# An antibody Fv against an actinomycete glutaredoxin

The target is a glutaredoxin from Actinomycetes: MGEIVVYSADWCGDCRRAKAWFRENGVPFTEVDVEHDEVARERAVGIAGGRKNIPVVVLADGTVLVEPTNTQLASAIAVEG

The starting antibody Fv is: VH: QVQLQESGPGLVKPSETLSLTCTVSGFSTSFGAWHWVRQAPGKGLEWLGVIAHYGSYEYNTPFTSRLTISVDTSKNQFSLKLSSVTAADTAVYYCARAGIGNDIHWGQGTLVTVSS VL: EIVLTQSPDFQSVTPKEKVTITCRASQSVLNYLHWYQQKPDQSPKLLIKHASELMSGIPSRFSGSGSGTDFTLTINSLEAEDAATYYCQQIFGDAWTFGQGTKLEIK

Predicted starting complex, target first:
């Protein structure tokens, strides 16, 4: 079973936009809050190759998207699927 | 608990640069998005801009040519510079942050008067 | 830019009456709409977050409703201490915007 993981914080507008896109398109995902979990925050930075930008989206196949636009999300999900 | 406190000169001469600092305690400026808002006497709240900890920023359109917001993580501060000020820039300036569940934390505000 | 328009701009109100303030957004902000109370010489005080979530310590006479573009703040039985200016704020995007404010005075 493929699972999409979104590293995000409540204050982040790009995070809200990406999560809204997933919900509107019926794409399930797990959210990881990086504001209060410093271990998760460090893991997200590691996954993003040292970039501190959020959201960090990890697709089921391990593909990493950092601050993706909705167009980039759509393209990546279509390829996976 | 996160606390925000504005500091800087209360009087700035026209054409000079208004410079303010927000000192943050209870949370690190190495993470998050850090906002400035102002309110001219008798007027409404006006959002000035935001900077994220990773350097991405956005400024309210009327201010794009005059405004700089920056973060100094070593001092746990973020700052505002507004160049070429006029009397219209006289206002109470607030720093602010969206916290857990989008609770907005505000500083106490500091009045800056632009006058000769 | 997401423009927020409040109504009314000003209202003089008798104590114990119900007050309704509206906020309209120029585009959907989902439920990312906050309401503030501001008294003279004070920082804005968050009353309601996410359109309808009453903040801790705020009297239950305050309530909020709406989603998308149309939002309402209600004070069910106005008290003298509620004389203040009220603002809506959208936080859907990284750039915030505020309504122009609604000033309430006691008759």
């Amino acid at each position: 079973m493929g699972e999409i993981v979104v590293y995000s914080a409540d204050w982040c507008g790009d995070c809200r936009r990406a999560k809204a896109w997933f919900r509107e398109n019926g794409v399930p995902f797990t959210e990881v809050d990086v504001e209060h979990d410093e271990v998760a925050r460090e893991r997200a930075v590691g996954i993003a190759g040292g970039r501190k930008n959020i959201p960090v989206v990890v697709l089921a196949d391990g593909t990493v998207l950092v601050e993706p636009t909705n167009t980039q999300l759509a393209s990546a999900i279509a390829v996976e699927g | 608990q996160v606390q925000l406190q504005e500091s800087g000169p209360g009087l700035v001469k026209p054409s000079e640069t208004l410079s303010l600092t927000c000192t943050v305690s209870g949370f690190s400026t190495s993470f998050g998005a850090w906002h400035w808002v102002r309110q001219a006497p008798g007027k409404g709240l006006e959002w000035l801009g935001v900077i994220a900890h990773y350097g991405s920023y956005e400024y309210n359109t009327p201010f794009t040519s005059r405004l700089t917001i920056s973060v100094d993580t070593s001092k746990n501060q973020f700052s505002l510079k507004l160049s070429s000020v006029t009397a219209a820039d006289t206002a109470v300036y607030y720093c602010a942050r969206a916290g857990i569940g989008n609770d907005i934390h505000w500083g106490q505000g500091t009045l800056v008067t632009v006058s000769s | 830019e997401i423009v927020l328009t409040q109504s009314p701009d000003f209202q003089s109100v008798t104590p114990k009456e119900k007050v309704t303030i509206t906020c309209r957004a120029s585009q959907s902000v989902l439920n990312y709409l906050h309401w503030y109370q501001q008294k003279p010489d004070q920082s804005p005080k968050l009353l309601i977050k996410h359109a309808s979530e009453l903040m801790s310590g705020i009297p239950s006479r305050f309530s909020g409703s709406g989603s998308g573009t149309d939002f309402t703040l209600t004070i069910n039985s106005l008290e003298a201490e509620d004389a203040a200016t009220y603002y809506c704020q959208q936080i859907f995007g990284d750039a915030w915007t505020f309504g122009q404010g609604t000033k309430l005075e006691i008759k």

Residues are numbered sequentially along each chain, without a standard antibody scheme. All structures and binding effects described here are computed, and none is measured.

The site is mostly loops. On the target, Trp11 and Val34 offer nonpolar surface, Asp10, Asp33 and Glu35 form an acidic patch near His36, and Lys52, Asn53 and Glu67 supply further polar groups. Helices contribute Asp14, Arg16, Arg17 and Arg41. Each variant is made from the current lead, initially the starting Fv, and compared with it.

## The heavy-chain loops around target Asp10, Trp11 and Glu67

Heavy-chain G101K is predicted to be neutral, and the current lead stays as it is. Glycine and lysine at this CDR-H3 position both hydrogen-bond to target Asp10 through the backbone, which probably explains why the side chain matters little.

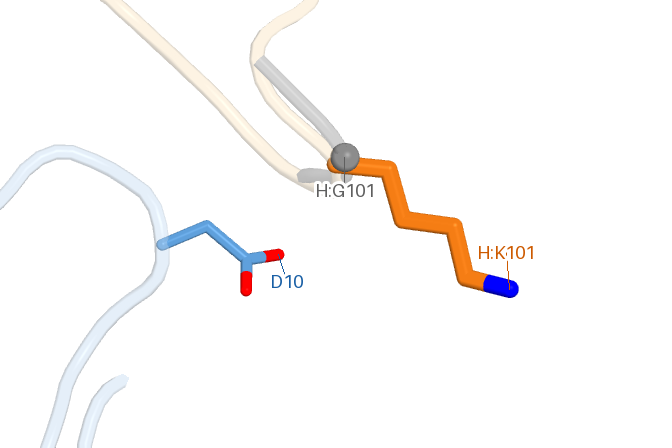
Heavy-chain G101K is shown beside target Asp10, with the old side chain gray, the new one orange and target residues blue. Dashes in these pictures mark polar contacts in a single prediction; the description keeps to bonds found in a majority of the models.

With heavy-chain Y54F, computed binding goes down sharply. Tyr54 in CDR-H2 rests against target Lys52 and Asn53 and hydrogen-bonds to Glu67. Phenylalanine lacks only the hydroxyl, yet the variant cannot be placed reliably on the target. This suggests that the hydrogen bond matters, and tyrosine stays.

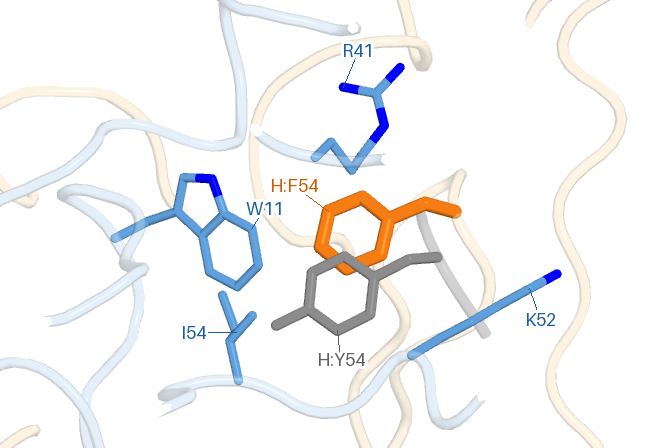
Heavy-chain Y54F is shown with target Trp11, Arg41, Lys52 and Ile54, with the old binder laid onto the new pose.

Heavy-chain G32M ranks lower and is set aside. Gly32 in CDR-H1 only grazes target Trp11, and with methionine the binding geometry becomes uncertain. There may be too little room for a long side chain, or the loop may need glycine's flexibility.

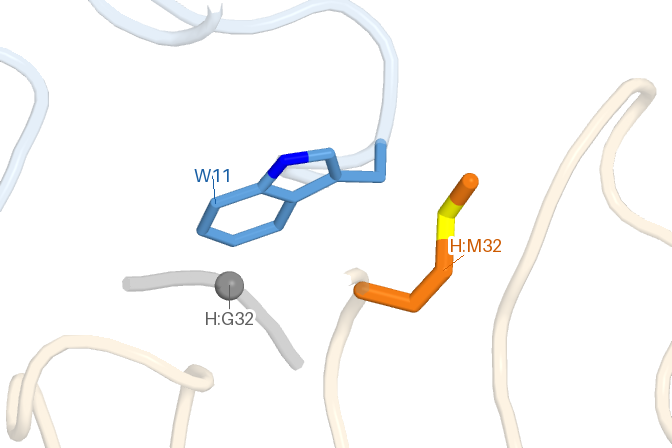
Heavy-chain G32M is shown next to target Trp11.

## The light chain at target Arg16

Light-chain Y32N is predicted to diminish binding greatly and is not kept. Tyr32 in CDR-L1 lies against target Arg16, while the asparagine variant has no dependable pose. An aromatic ring offers arginine a broad, electron-rich face that a small amide probably cannot replace.

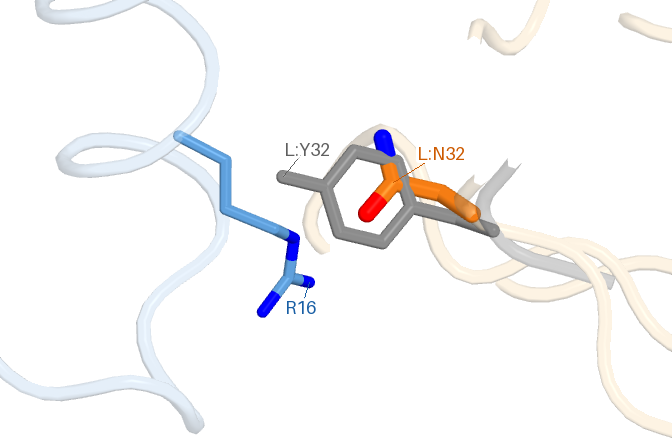
Light-chain Y32N is shown with target Arg16.

The modelled interaction gets much weaker with light-chain I91D, so isoleucine remains. Ile91 in CDR-L3 hydrogen-bonds to target Arg16 through its backbone. Aspartate could in principle do the same, so that contact does not explain why the pose becomes uncertain. The nonpolar side chain may help hold the loop in shape.

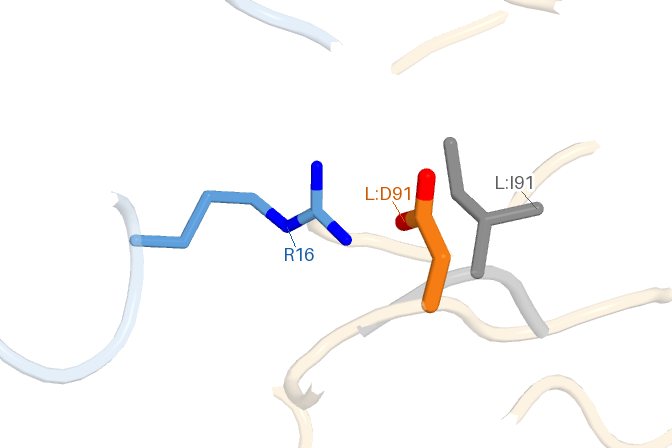
Light-chain I91D is drawn beside target Arg16.

## Target Glu67, Trp11 and Arg16 across both chains

Heavy-chain Y54D ranks far lower than the current lead and is dropped. No trustworthy pose emerges. Aspartate removes the ring that meets target Lys52 and Asn53, and although it might attract the lysine, it would also put a negative charge where tyrosine bonds to target Glu67.

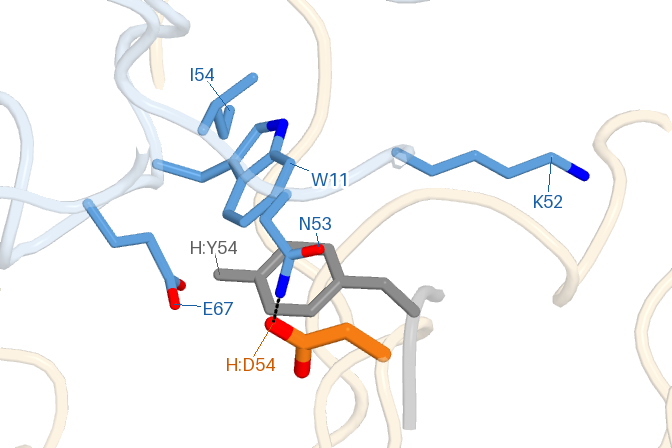
Heavy-chain Y54D is shown among target Trp11, Lys52, Asn53, Ile54 and Glu67.

Heavy-chain A33Q + light-chain F92Q leaves computed binding about level and is not carried forward. Heavy-chain Gln33 in CDR-H1 touches target Trp11 as alanine does, and light-chain Gln92 in CDR-L3 keeps the backbone bond to target Arg16. Elsewhere, heavy-chain Asn102 gains a hydrogen bond to Arg16, while heavy-chain His53 and Ala98 lose their packing against Trp11, and heavy-chain Tyr54 its packing against target Lys52. These changes may offset one another.

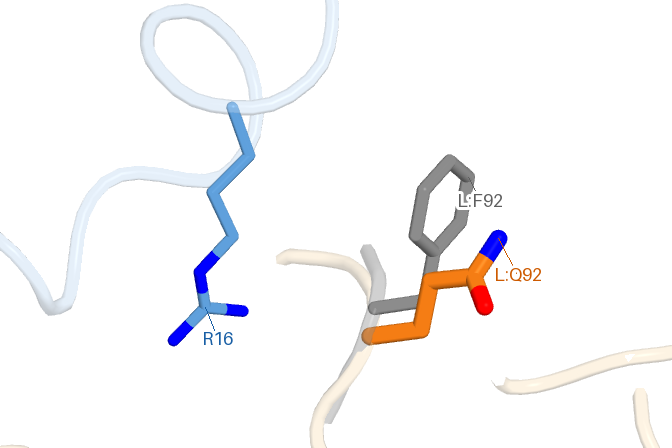
Light-chain F92Q is shown with target Arg16.

Heavy-chain Y54Q is predicted to be strongly deleterious and is discarded. Glutamine can donate a hydrogen bond, but this complex too is poorly defined. Taken together, phenylalanine, aspartate and glutamine suggest that the position needs both a ring to lie against target Lys52 and Asn53 and a hydroxyl held toward Glu67.

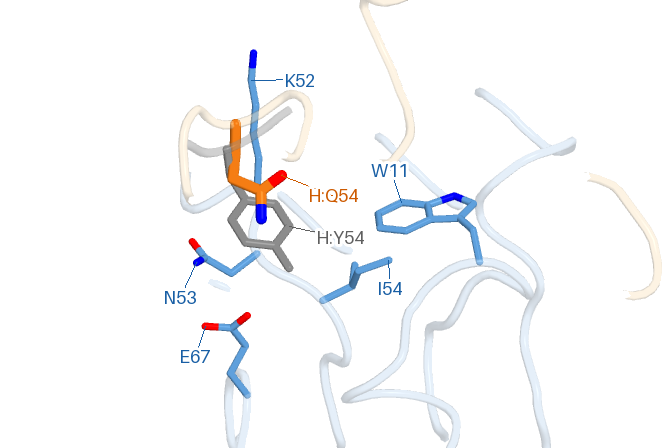
Heavy-chain Y54Q is drawn with target Trp11, Lys52, Asn53, Ile54 and Glu67.

Light-chain F92D sends computed binding steeply down, leaving the current lead unchanged. Phe92 makes a backbone bond to target Arg16, and the aspartate variant finds no reliable placement. An acid near arginine looks attractive on paper, and the contacts do not explain the result. Since glutamine is tolerated here in the paired variant, aspartate's charge or shorter reach is a likelier cause than loss of the ring alone.

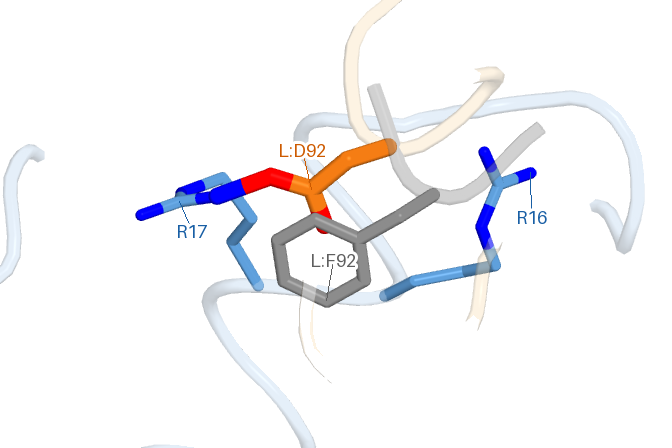
Light-chain F92D is shown near target Arg16 and Arg17.

With heavy-chain F31H, the modelled interaction gets far weaker, and phenylalanine is retained. Phe31 in CDR-H1 nestles among target Trp11, Val34, Glu35 and Arg41. Histidine is smaller and more polar, so it probably suits this partly nonpolar surface less well, though its pose is too uncertain to interpret.

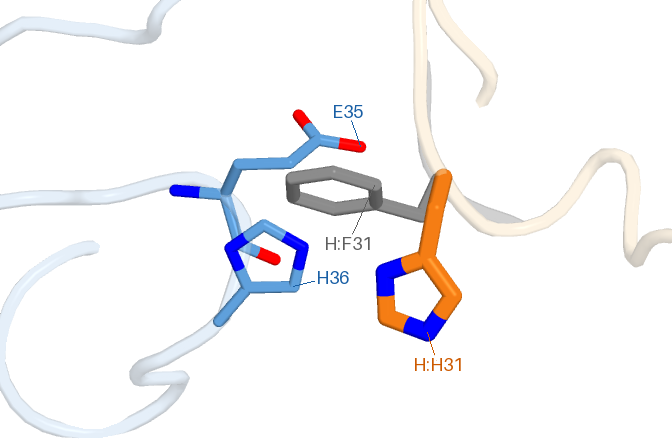
Heavy-chain F31H is shown with target Glu35 and His36, with the old binder laid onto the new pose.

## CDR-H3 and CDR-L3 at the charged patches

Heavy-chain I100L + light-chain D94S ranks about the same as the current lead and is not adopted. In CDR-H3, leucine meets target His36 just as isoleucine does. In CDR-L3, Asp94 hydrogen-bonds to the backbone of target Gly13 but sits near the like charge of target Asp14, whereas serine only brushes both. Losing a bond and relieving a repulsion may roughly cancel.

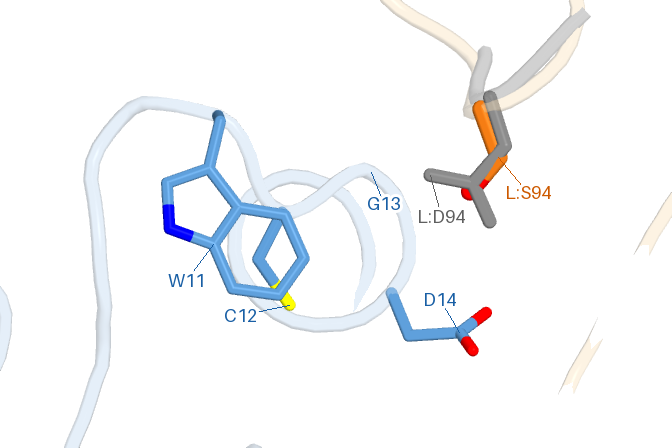
Light-chain D94S is shown beside target Trp11, Cys12, Gly13 and Asp14.

Light-chain F92W is predicted to boost binding, and this variant becomes the current lead. Trp92 preserves the backbone bond to target Arg16 and adds packing against both Arg16 and Arg17. The larger indole ring plausibly covers arginine surface that phenylalanine, glutamine and aspartate cannot.

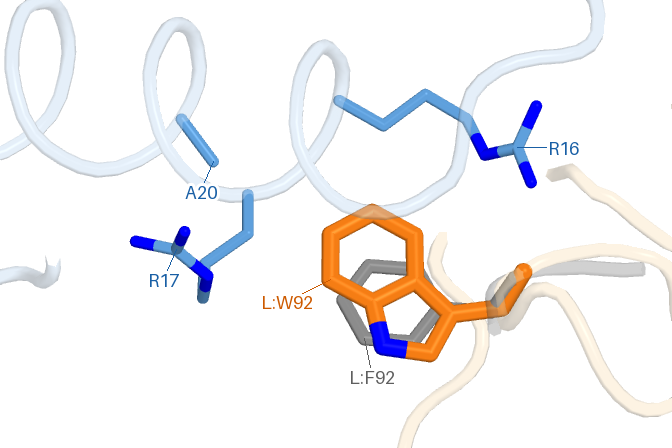
Light-chain F92W is shown with target Arg16, Arg17 and Ala20.

Computed binding goes up with heavy-chain I100K, which joins light-chain F92W in the current lead. Lys100 still leans on target His36 and now forms a salt bridge with target Asp33. Its hydrocarbon stem appears to do the job of isoleucine or leucine, while its charged tip reaches the acidic patch.

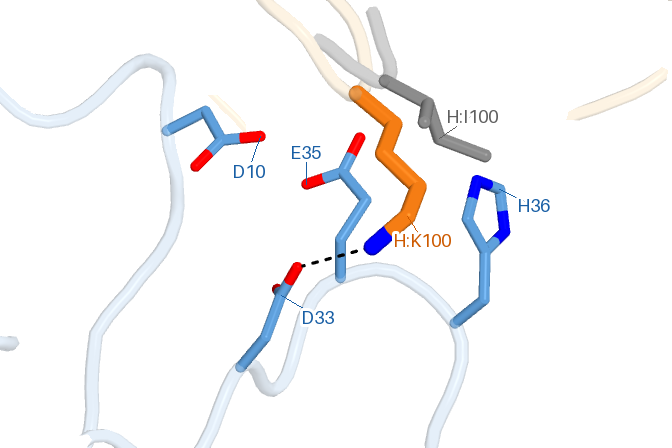
Heavy-chain I100K is drawn with target Asp10, Asp33, Glu35 and His36.

## The surroundings of target Arg16 and Trp11

Light-chain Y32R ranks far lower and is left behind. Tyrosine's packing against target Arg16 gives way to an unresolved binding mode. Repulsion between the arginines may contribute, but uncharged asparagine also fares badly here, so the missing ring is the simpler shared explanation.

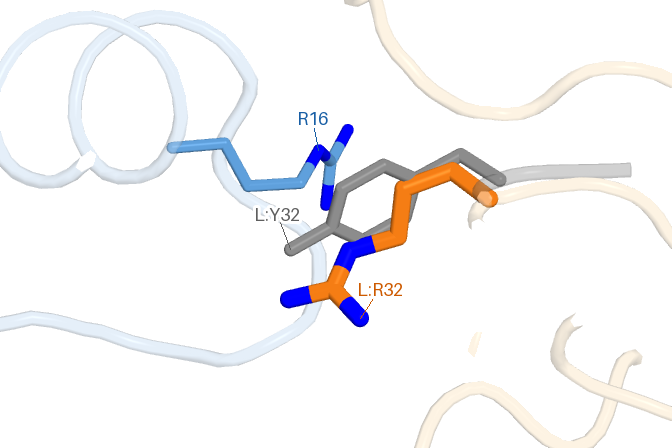
Light-chain Y32R is shown beside target Arg16.

Heavy-chain F31Y + K100H is predicted to be deleterious, so the current lead stands. Tyr31 keeps the contacts with target Trp11, Val34, Glu35 and Arg41 but loses one that Phe31 makes with target Ala9 in the current lead. His100 touches target His36 without the salt bridge to Asp33. Hydrogen bonds also disappear between heavy-chain His53 and the backbone of target Lys52, and between heavy-chain Tyr54 and target Glu67. Any of these losses could matter, and neither mutation can be blamed alone.

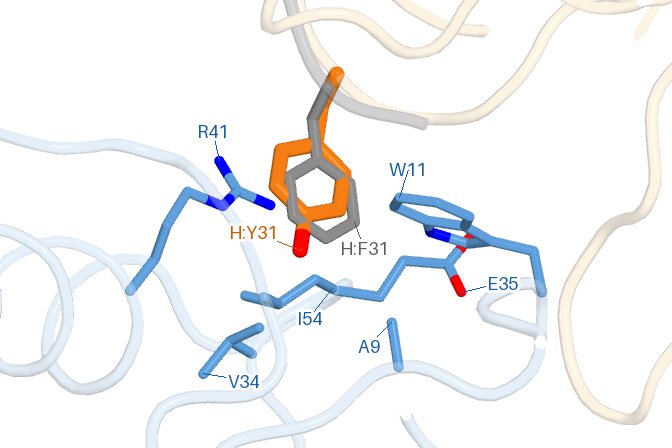
Heavy-chain F31Y is shown among target Ala9, Trp11, Val34, Glu35, Arg41 and Ile54.

With heavy-chain A52K + light-chain G93D, the modelled interaction gets stronger, and both mutations are carried forward. Ala52 in CDR-H2 has no consistent target contact, whereas Lys52 lies against target Trp11, a reasonable match of a long cationic side chain with an aromatic ring. In CDR-L3, Asp93 gives up glycine's backbone bond to target Arg16 and hardly meets that residue. Its neighbour, light-chain Asp94, now forms a salt bridge with Arg16 and is no longer close to target Asp14. The gain may come from the new packing, the better charge pairing or both.

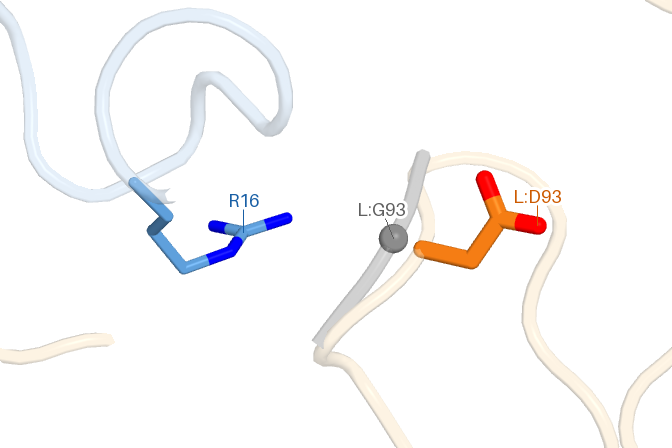
Light-chain G93D is shown with target Arg16.

## The interface as a whole

The best design of the series carries heavy-chain A52K + I100K and light-chain F92W + G93D. It ranks far higher than the starting Fv, and its interface is predicted with confidence.

Its sequence is: VH: QVQLQESGPGLVKPSETLSLTCTVSGFSTSFGAWHWVRQAPGKGLEWLGVIKHYGSYEYNTPFTSRLTISVDTSKNQFSLKLSSVTAADTAVYYCARAGKGNDIHWGQGTLVTVSS VL: EIVLTQSPDFQSVTPKEKVTITCRASQSVLNYLHWYQQKPDQSPKLLIKHASELMSGIPSRFSGSGSGTDFTLTINSLEAEDAATYYCQQIWDDAWTFGQGTKLEIK

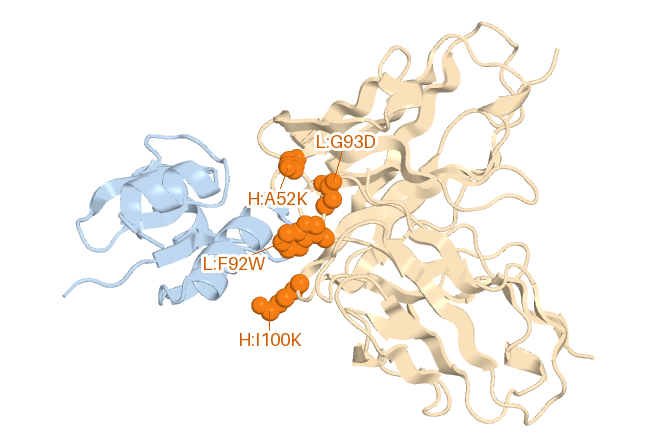
The whole final complex is shown with the target pale blue, the binder pale orange and the side chains that differ from the start as orange spheres.

The predictions favor a heavy chain that surrounds target Trp11, using Phe31 along with Ala33, Lys52, His53 and Ala98. Heavy-chain position 54 appears to need tyrosine, with its ring against target Lys52 and Asn53 and its hydroxyl at Glu67. The acidic patch suits long, positive side chains: heavy-chain Arg97 pairs with target Glu35, and heavy-chain Lys100 with target Asp33. Heavy-chain position 101 reaches target Asp10 through its backbone and accepts glycine or lysine.

In the light chain, the predictions favor aromatic Tyr32 and Trp92 against target Arg16, backbone bonds to it from Ile91 and Trp92, and a salt bridge from Asp94. They disfavor aspartate at light-chain 91 or 92 and loss of the ring at light-chain 32. In the heavy chain, they disfavor histidine at 31, methionine at 32 and every tested replacement of Tyr54. Charge is best placed where it can reach a partner while leaving the packing intact.